Mutating a nanobody against N(4)-acetylcytidine amidohydrolase

The target is N(4)-acetylcytidine amidohydrolase from Gammaproteobacteria, and the binder is a 115-residue nanobody.

Target sequence: MASTAIVPTDITFFERLIPSILAGIKVITIRDEAESHYKPNTIVDLLSNEHGTYYGKLQIISVSPLNFNEINEFHAQQEGMNLPTLKALIKDIYPTTENLYLIEYKLIQ

Starting nanobody: EVQLVESGGGLVQTGDSLRLSCAASGSISDADVMAWFRQAPGKQRELVARVLNSGNKDYADFAKVRFTISRDTAKQTVYLQMSSLRPEDTAVYYCAVVIDFDLYWGQGTQVTVSS

Co-folded model of the target and the binder:
């Protein structure tokens, strides 16, 4: 196994999700394997996906595997959206991916 | 567009109880999250409590024992019942609602707790 993975220094979100992150309502993100290489206790720049606008910094708290069928009300709470909405969003982004990663973060003030 | 109006704030004494209300001008039946935040002078705004559409509730550590969030879906209203108030609870309290990824804020209501 080649150790060529680069620890990311930023994380992007759609612009409309940014207000909930800055308010501390959305404190997790669920990503596929390609976007799962964050390291706990590192700090990353919070950027919008659409324009790369900088909104602040997040500290990565944890990264762990999460199957789509394990997504539940706790994840919905941490995402700041109801569970059907969360599952629909994930299937829109990752229509064929069942093996996902839960990334927990906090806003650095 | 949803407009949120908080009410129920005021000047009270240590140990008193107070109920804050947040009335929405439009439908919040499908709101993903309804929440209360507070901001004391010179401090950053902080989450007090939130309730999801499912009814699940989450509280900040300082609020877990003394505060209760609830909602009345028929009245499009969310409440924050505060008991055993302390001077450190003095802040402007804000209602917030997330609907379809959009975050709406009220104007805030002042709560002042004297010794």
């Amino acid at each position: 196994m080649a150790s060529t993975a680069i620890v990311p220094t930023d994380i992007t979100f759609f612009e409309r999700l940014i207000p909930s992150i800055l308010a501390g309502i959305k404190v997790i993100t669920i990503r596929d394997e390609a976007e799962s290489h964050y390291k706990p206790n590192t700090i990353v720049d919070l950027l919008s996906n659409e324009h790369g606008t900088y909104y602040g910094k997040l500290q990565i708290i944890s990264v762990s595997p999460l199957n789509f069928n394990e997504i539940n009300e706790f994840h919905a709470q941490q995402e700041g959206m109801n569970l059907p909405t969360l599952k629909a969003l994930i299937k829109d982004i990752y229509p064929t991916t069942e093996n996902l990663y839960l990334i927990e973060y906090k806003l650095i003030q | 567009e949803v407009q949120l109006v908080e009410s129920g704030g005021g000047l009270v004494q240590t140990g008193d109880s107070l109920r804050l209300s947040c009335a929405a001008s439009g439908s919040i039946s499908d709101a993903d999250v309804m929440a209360w935040f507070r901001q004391a002078p010179g401090k950053q705004r902080e989450l007090v409590a939130r309730v999801l559409n499912s009814g699940n509730k989450d509280y900040a550590d300082f609020a877990k024992v003394r505060f209760t969030i609830s909602r009345d879906t028929a009245k499009q209203t969310v409440y924050l019942q505060m008991s055993s108030l302390r001077p450190e609870d003095t802040a402007v309290y804000y209602c917030a609602v997330v609907i379809d990824f959009d975050l709406y804020w009220g104007q805030g209501t002042q709560v002042t707790v004297s010794s």

The site spans two mostly helical stretches of the target. One runs from Arg16 to Ala23 and on into a loop at Gly24 and Ile25. The other presents the polar Glu73, Gln77 and Gln78, followed by a loop holding Gly80, Met81 and Asn82. Numbering is sequential along each chain and follows no antibody scheme. Every structure and outcome here is a prediction, with no binding measurement behind it.

Each trial puts a mutation into the best design so far and is judged against that design.

Trial 1. L103V shortens a CDR3 leucine that rests on the target's Pro19. The modelled interface improves, and the mutation is carried forward. Val103 keeps Pro19 and also meets Ser20 and Ala23. Elsewhere, the binder's Phe37 gains the target's Gly24, while its Phe101 leaves the target's Thr85 and Leu89. The more compact side chain probably lets the nanobody settle closer against this helix.

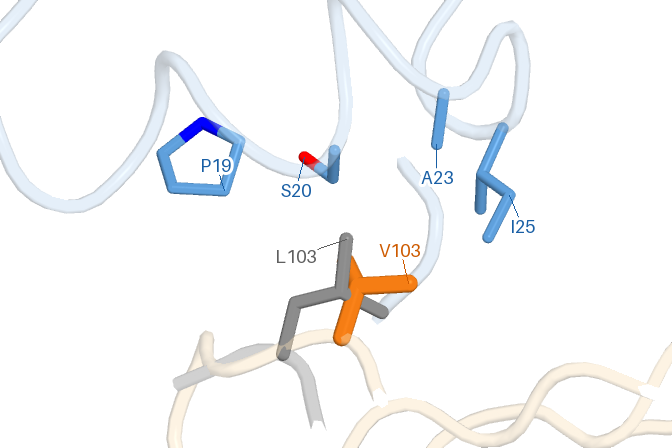
L103V beside Pro19, Ser20, Ala23 and Ile25, with the old side chain in gray, the new one in orange and target residues in blue. Here and below, any dashes link polar atoms that lie close in one sampled model; only those that persist from model to model count as bonds in the text.

Trial 2. D58S removes the charge from a CDR2 residue lying against the target's Gln77. The ranking is essentially unchanged, so Asp58 stays. Serine hydrogen-bonds to Gln77, but the backbone of the binder's Lys57 stops doing so, which suggests a roughly even trade.

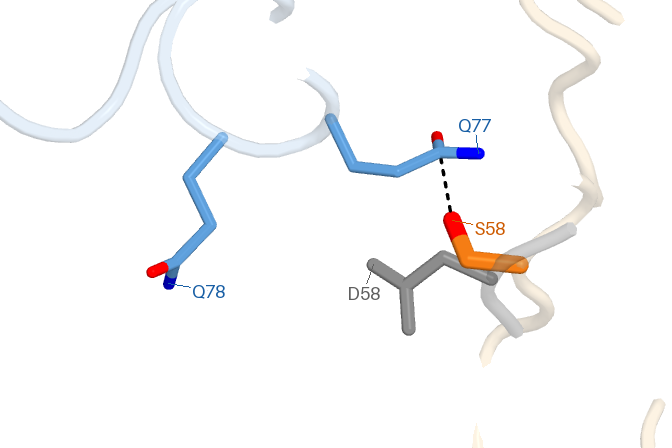
D58S with the target's Gln77 and Gln78.

Trial 3. R50A cuts back a CDR2 arginine that hydrogen-bonds to the target's backbone at Ile25 and Gln77, and both bonds to and leans on Gln78. The calculation strongly disfavors it. No reliable binding pose emerges for the variant. Arginine's long arm and multiple hydrogen-bond donors apparently tie the two stretches of the site together, which a methyl group cannot do.

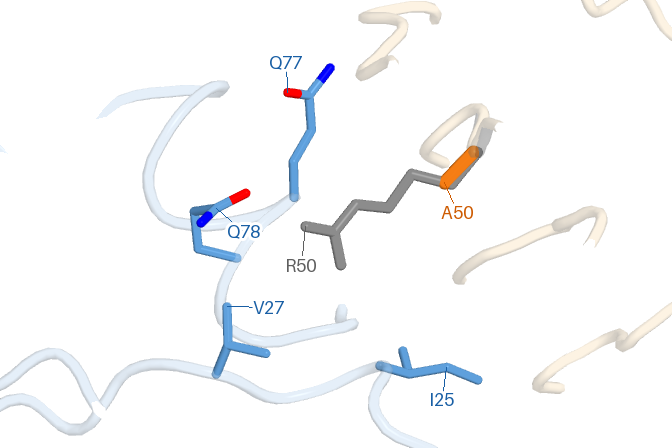
R50A laid onto the earlier design's pose, with the target's Ile25, Val27, Gln77 and Gln78.

Trial 4. L52F puts an aromatic ring in CDR2, where leucine touches the target's Ala76 and Gln77. This variant ranks far lower. Phe52 touches only Gln77, and other contacts slip, including binder Phe37 with target Gly24 and binder Asn56 with target Glu73. A rigid ring may be hard to seat on this helix without displacing its neighbors.

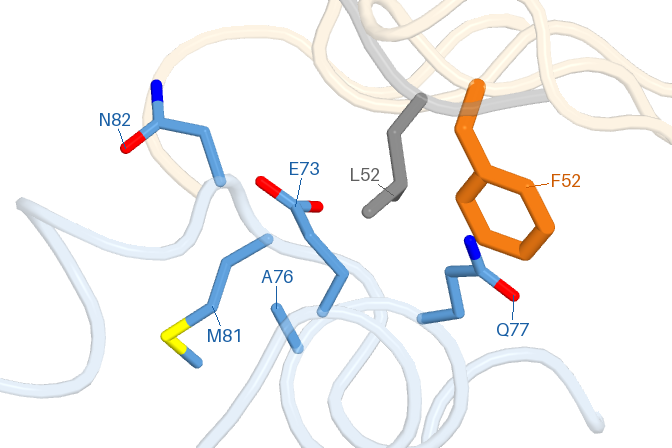
L52F among the target's Glu73, Ala76, Gln77, Met81 and Asn82.

Trial 5. S54E replaces a CDR2 serine that hydrogen-bonds to the target's Glu73. The mutation is computed to be unfavorable. The new carboxylate sits close to that of Glu73, and the binder's Asn56 and Lys57 lose their hydrogen bonds to the target's Gln77. Repulsion between like charges is the likely cause.

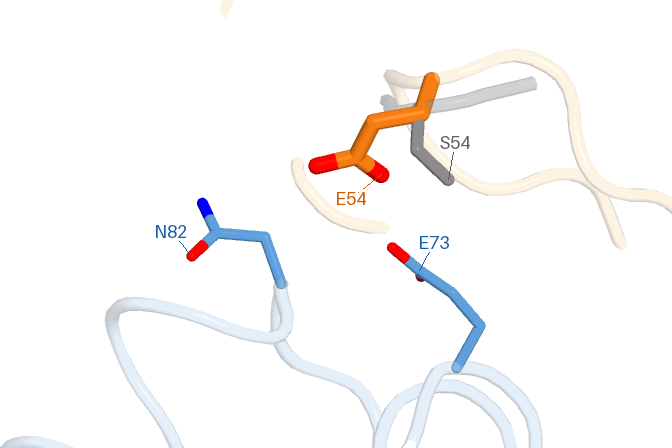
S54E with the target's Glu73 and Asn82.

Trial 6. N56L changes a CDR2 asparagine that contacts the target's Glu73 and Gln77 and hydrogen-bonds to the latter. The calculation shows no real preference, and Asn56 remains. Leucine touches the same residues without the hydrogen bond. Either that particular bond is worth little, or nonpolar contact makes up for it.

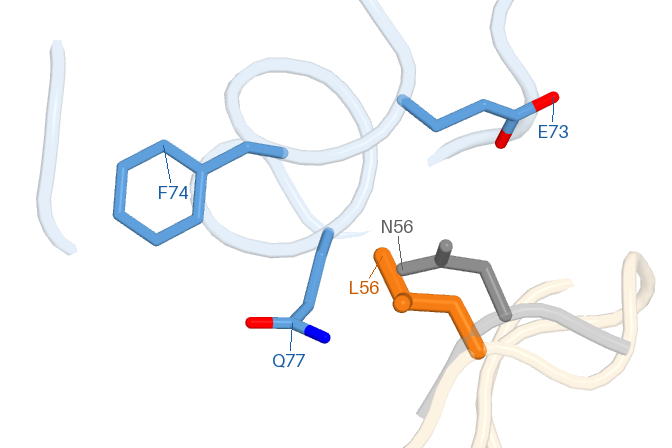
N56L near the target's Glu73, Phe74 and Gln77.

Trial 7. A31K places lysine at a CDR1 position that has no consistent contact with the target. The modelled interface deteriorates sharply. The nanobody can no longer be placed with confidence, and the contacts do not explain why. Added length or charge could disturb CDR1, but that is a guess.

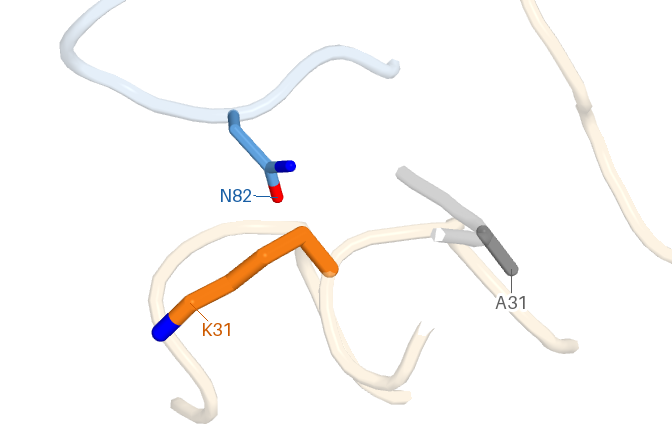
A31K superimposed on the earlier design's pose, with the target's Asn82.

Trial 8. L52R swaps the leucine lying on the target's Ala76 and Gln77 for a long, positively charged side chain. It is heavily disfavored by the calculation. There is no dependable pose from which to read new contacts. The spot probably suits a nonpolar group, since a guanidinium is costly to pull out of water unless partners are well placed to receive it.

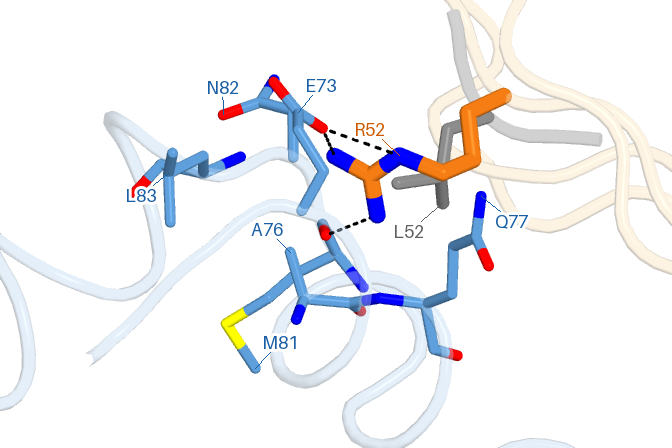
L52R with target residues including Glu73, Ala76, Gln77 and Leu83.

Trial 9. V98T exchanges a methyl for a hydroxyl on a CDR3 valine that touches the target's Ile25. The design ranks lower. Threonine still touches Ile25, and the binder's Val33 now does too. With shape nearly conserved, the likely cost is a polar group facing a hydrocarbon side chain that cannot hydrogen-bond to it.

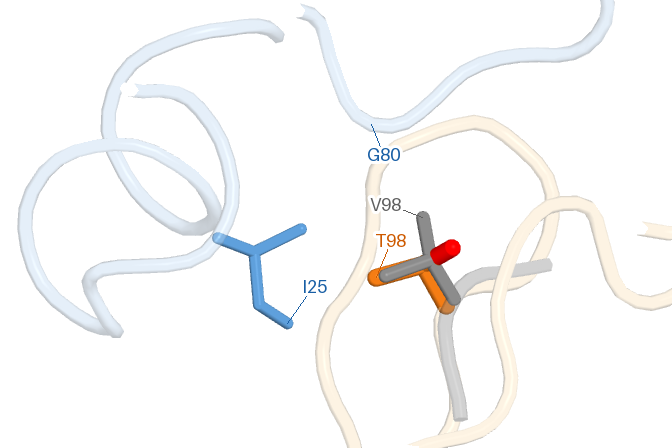
V98T beside the target's Ile25 and Gly80.

Trial 10. V103A trims the valine that covers the target's Pro19, Ser20 and Ala23. The change is computed to be highly unfavorable, and the predicted complex has no convincing arrangement. Although going from leucine to valine helps, alanine presumably offers too little surface to fill the space along the helix.

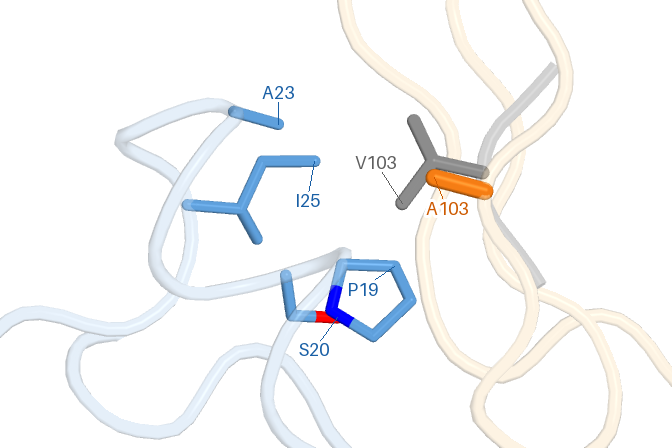
V103A with the target's Pro19, Ser20, Ala23 and Ile25.

Trial 11. V98S puts a small polar residue in place of the valine against the target's Ile25. The calculation disfavors it. Serine only grazes Ile25 and Gly80, and although the binder's Val33 and Val103 pick up contact with Ile25, that does not make up the difference. Taken with V98T, this points to a need for nonpolar bulk at position 98.

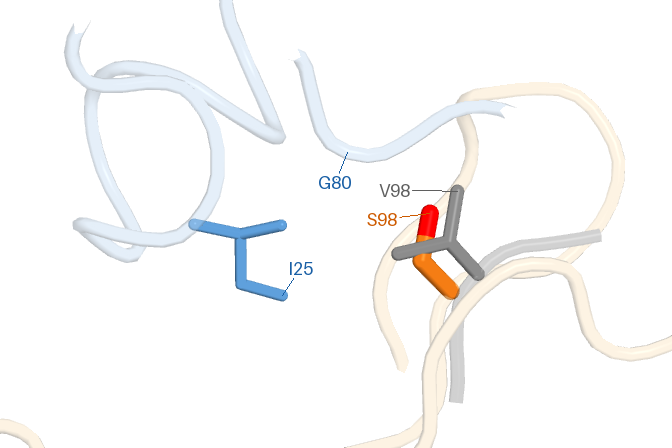
V98S beside the target's Ile25 and Gly80.

Trial 12. V33A shrinks a CDR1 valine that sits over the target's Gly80. The variant ranks much lower, and its placement on the target becomes uncertain. Glycine has no side chain, so the binder probably has to supply the volume for close contact, and alanine may fall short.

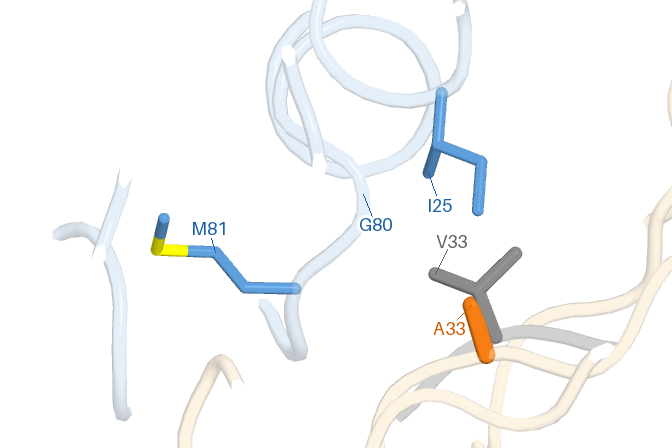
V33A with the target's Ile25, Gly80 and Met81.

Trial 13. N56S shortens the asparagine that touches the target's Glu73 and Gln77 and hydrogen-bonds to Gln77. It is favored by the calculation, making N56S/L103V the best design so far. Ser56 keeps contact with Glu73 and bonds to Gln77 through both side chain and backbone, while the backbone bond from the binder's Lys57 is lost. Since leucine makes no difference here, the gain may come from combining small size with a hydroxyl, letting the loop approach closely.

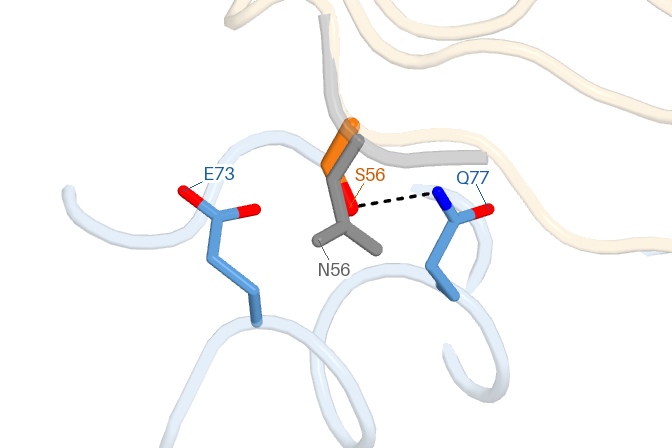
N56S with the target's Glu73 and Gln77.

Trial 14. L52Y substitutes tyrosine for the leucine on the target's Ala76 and Gln77. The modelled interface deteriorates greatly. Tyr52 contacts only Gln77, the binder's Arg50 loses its hold on that residue, and its Phe37 leaves the target's Gly24. The resemblance to L52F suggests that the ring's bulk is the problem, with or without a hydroxyl.

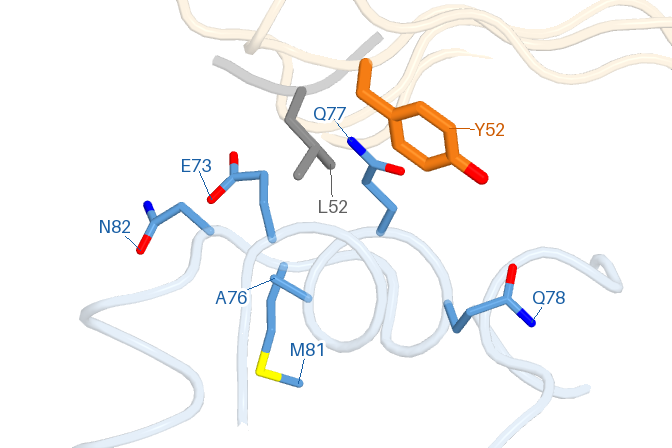
L52Y with target residues including Glu73, Ala76, Gln77 and Gln78.

Trial 15. D32S alters a CDR1 aspartate that touches and hydrogen-bonds to the target's Asn82. The two designs rank about level, so Asp32 is retained. Serine instead bonds to the target's backbone at Gly80 and rests against Met81. This loop seems to offer a small polar residue alternative partners of similar value.

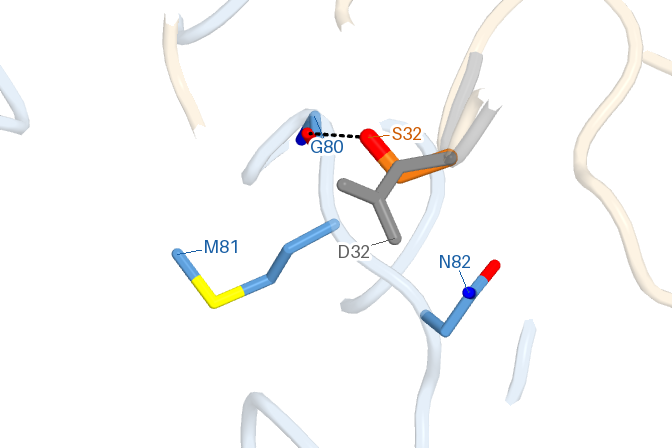
D32S beside the target's Gly80, Met81 and Asn82.

Trial 16. L52V takes a carbon out of the leucine that meets the target's Ala76 and Gln77. It is computed to be very unfavorable. Valine reaches only Gln77, and the binder's Ser56 loses its backbone hydrogen bond to that residue. Being nonpolar is evidently not enough: valine may be too short, or branched too near the backbone.

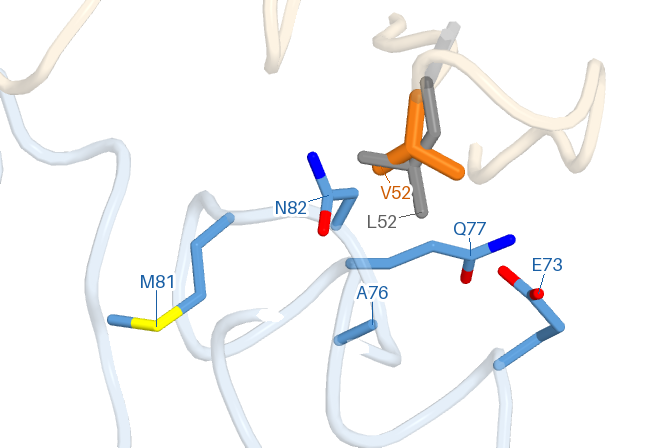
L52V among the target's Glu73, Ala76, Gln77, Met81 and Asn82.

Trial 17. F101Q replaces a CDR3 phenylalanine nestled among the target's Arg16, Leu17 and Met81. The design ranks far lower. Glutamine keeps Arg16 and Leu17 but loses Met81. The ring probably acts as a hydrophobic bridge between the two stretches of the site, a role that a narrower, polar amide fills poorly.

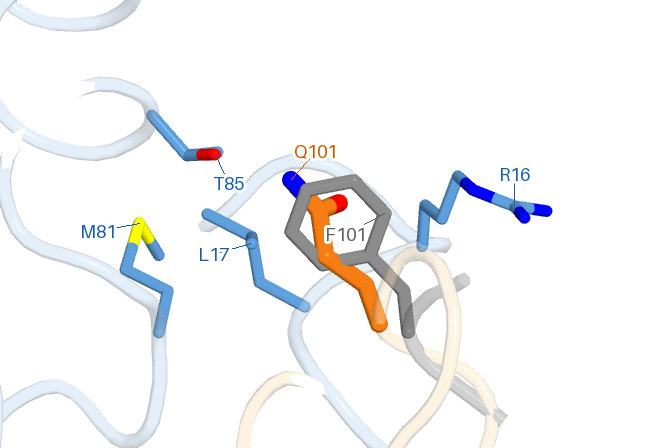
F101Q with the target's Arg16, Leu17, Met81 and Thr85.

Trial 18. L52M introduces methionine where leucine contacts the target's Ala76 and Gln77. The modelled interface improves, and the mutation joins N56S/L103V. Met52 touches Gln77, while the binder's Ser56 gains a hydrogen bond to the target's Glu73 and gives up its backbone bond to Gln77. Methionine loses Ala76 just as phenylalanine, tyrosine and valine do, so that loss cannot alone explain their results. Its flexible, unbranched chain may simply fit in a way that lets CDR2 settle.

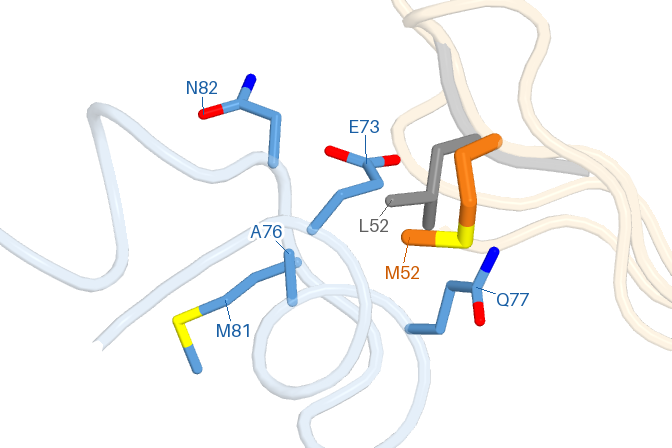
L52M among the target's Glu73, Ala76, Gln77, Met81 and Asn82.

Trial 19. V103L restores the starting leucine in place of the valine on the target's Pro19, Ser20 and Ala23. The calculation disfavors the reversion, so Val103 stays. Leucine again touches only Pro19, and the binder's Phe37 and Val98 lose the target's Gly24 and Ile25, respectively. As in the first trial, the larger side chain seems to hold this face away from the target, even with CDR2 altered.

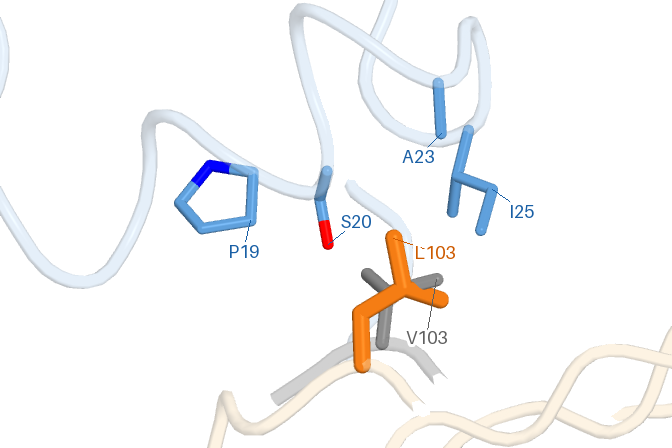
V103L with the target's Pro19, Ser20, Ala23 and Ile25.

The best design overall is L52M/N56S/L103V. It ranks far higher than the starting nanobody, and its interface is predicted with confidence.

Final sequence: EVQLVESGGGLVQTGDSLRLSCAASGSISDADVMAWFRQAPGKQRELVARVMNSGSKDYADFAKVRFTISRDTAKQTVYLQMSSLRPEDTAVYYCAVVIDFDVYWGQGTQVTVSS

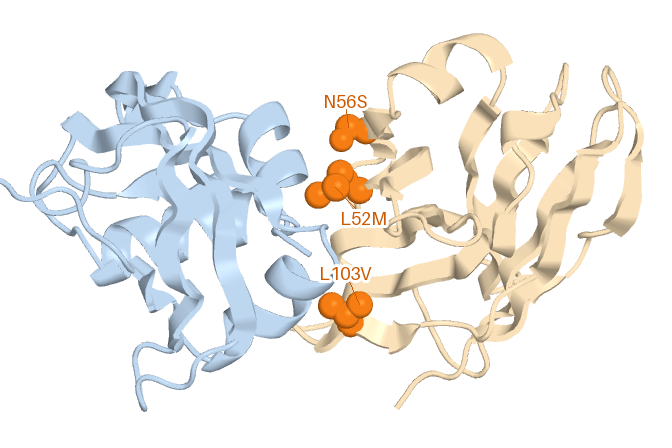
The whole final complex, with the target in pale blue, the binder in pale orange and the side chains changed by L52M/N56S/L103V as orange spheres.

Along the target's stretch from Arg16 to Ile25, the predictions favor nonpolar side chains of closely matched size. Valine suits binder position 103 better than leucine or alanine, and position 98 better than threonine or serine. The binder's Phe101 spans to the target's Met81, and its Val33 covers the target's Gly80. Framework residues Phe37 and Trp105 complete the patch around the target's Ala23, though neither is varied here.

Against the target's helix from Glu73 to Gln78, the predictions favor a CDR2 that combines hydrogen bonding with a flexible nonpolar contact. That means Arg50 linking the target's backbone at Ile25 and Gln77, serines at 54 and 56 facing Glu73, and methionine at 52, with leucine second best. Binder positions 32 and 58 accept aspartate or serine about equally. The binder changes to avoid, by these predictions, are an aromatic ring, arginine or valine at 52, glutamate at 54, lysine at 31, polar replacements at 98 or 101, and trimming 33, 50 or 103 to alanine.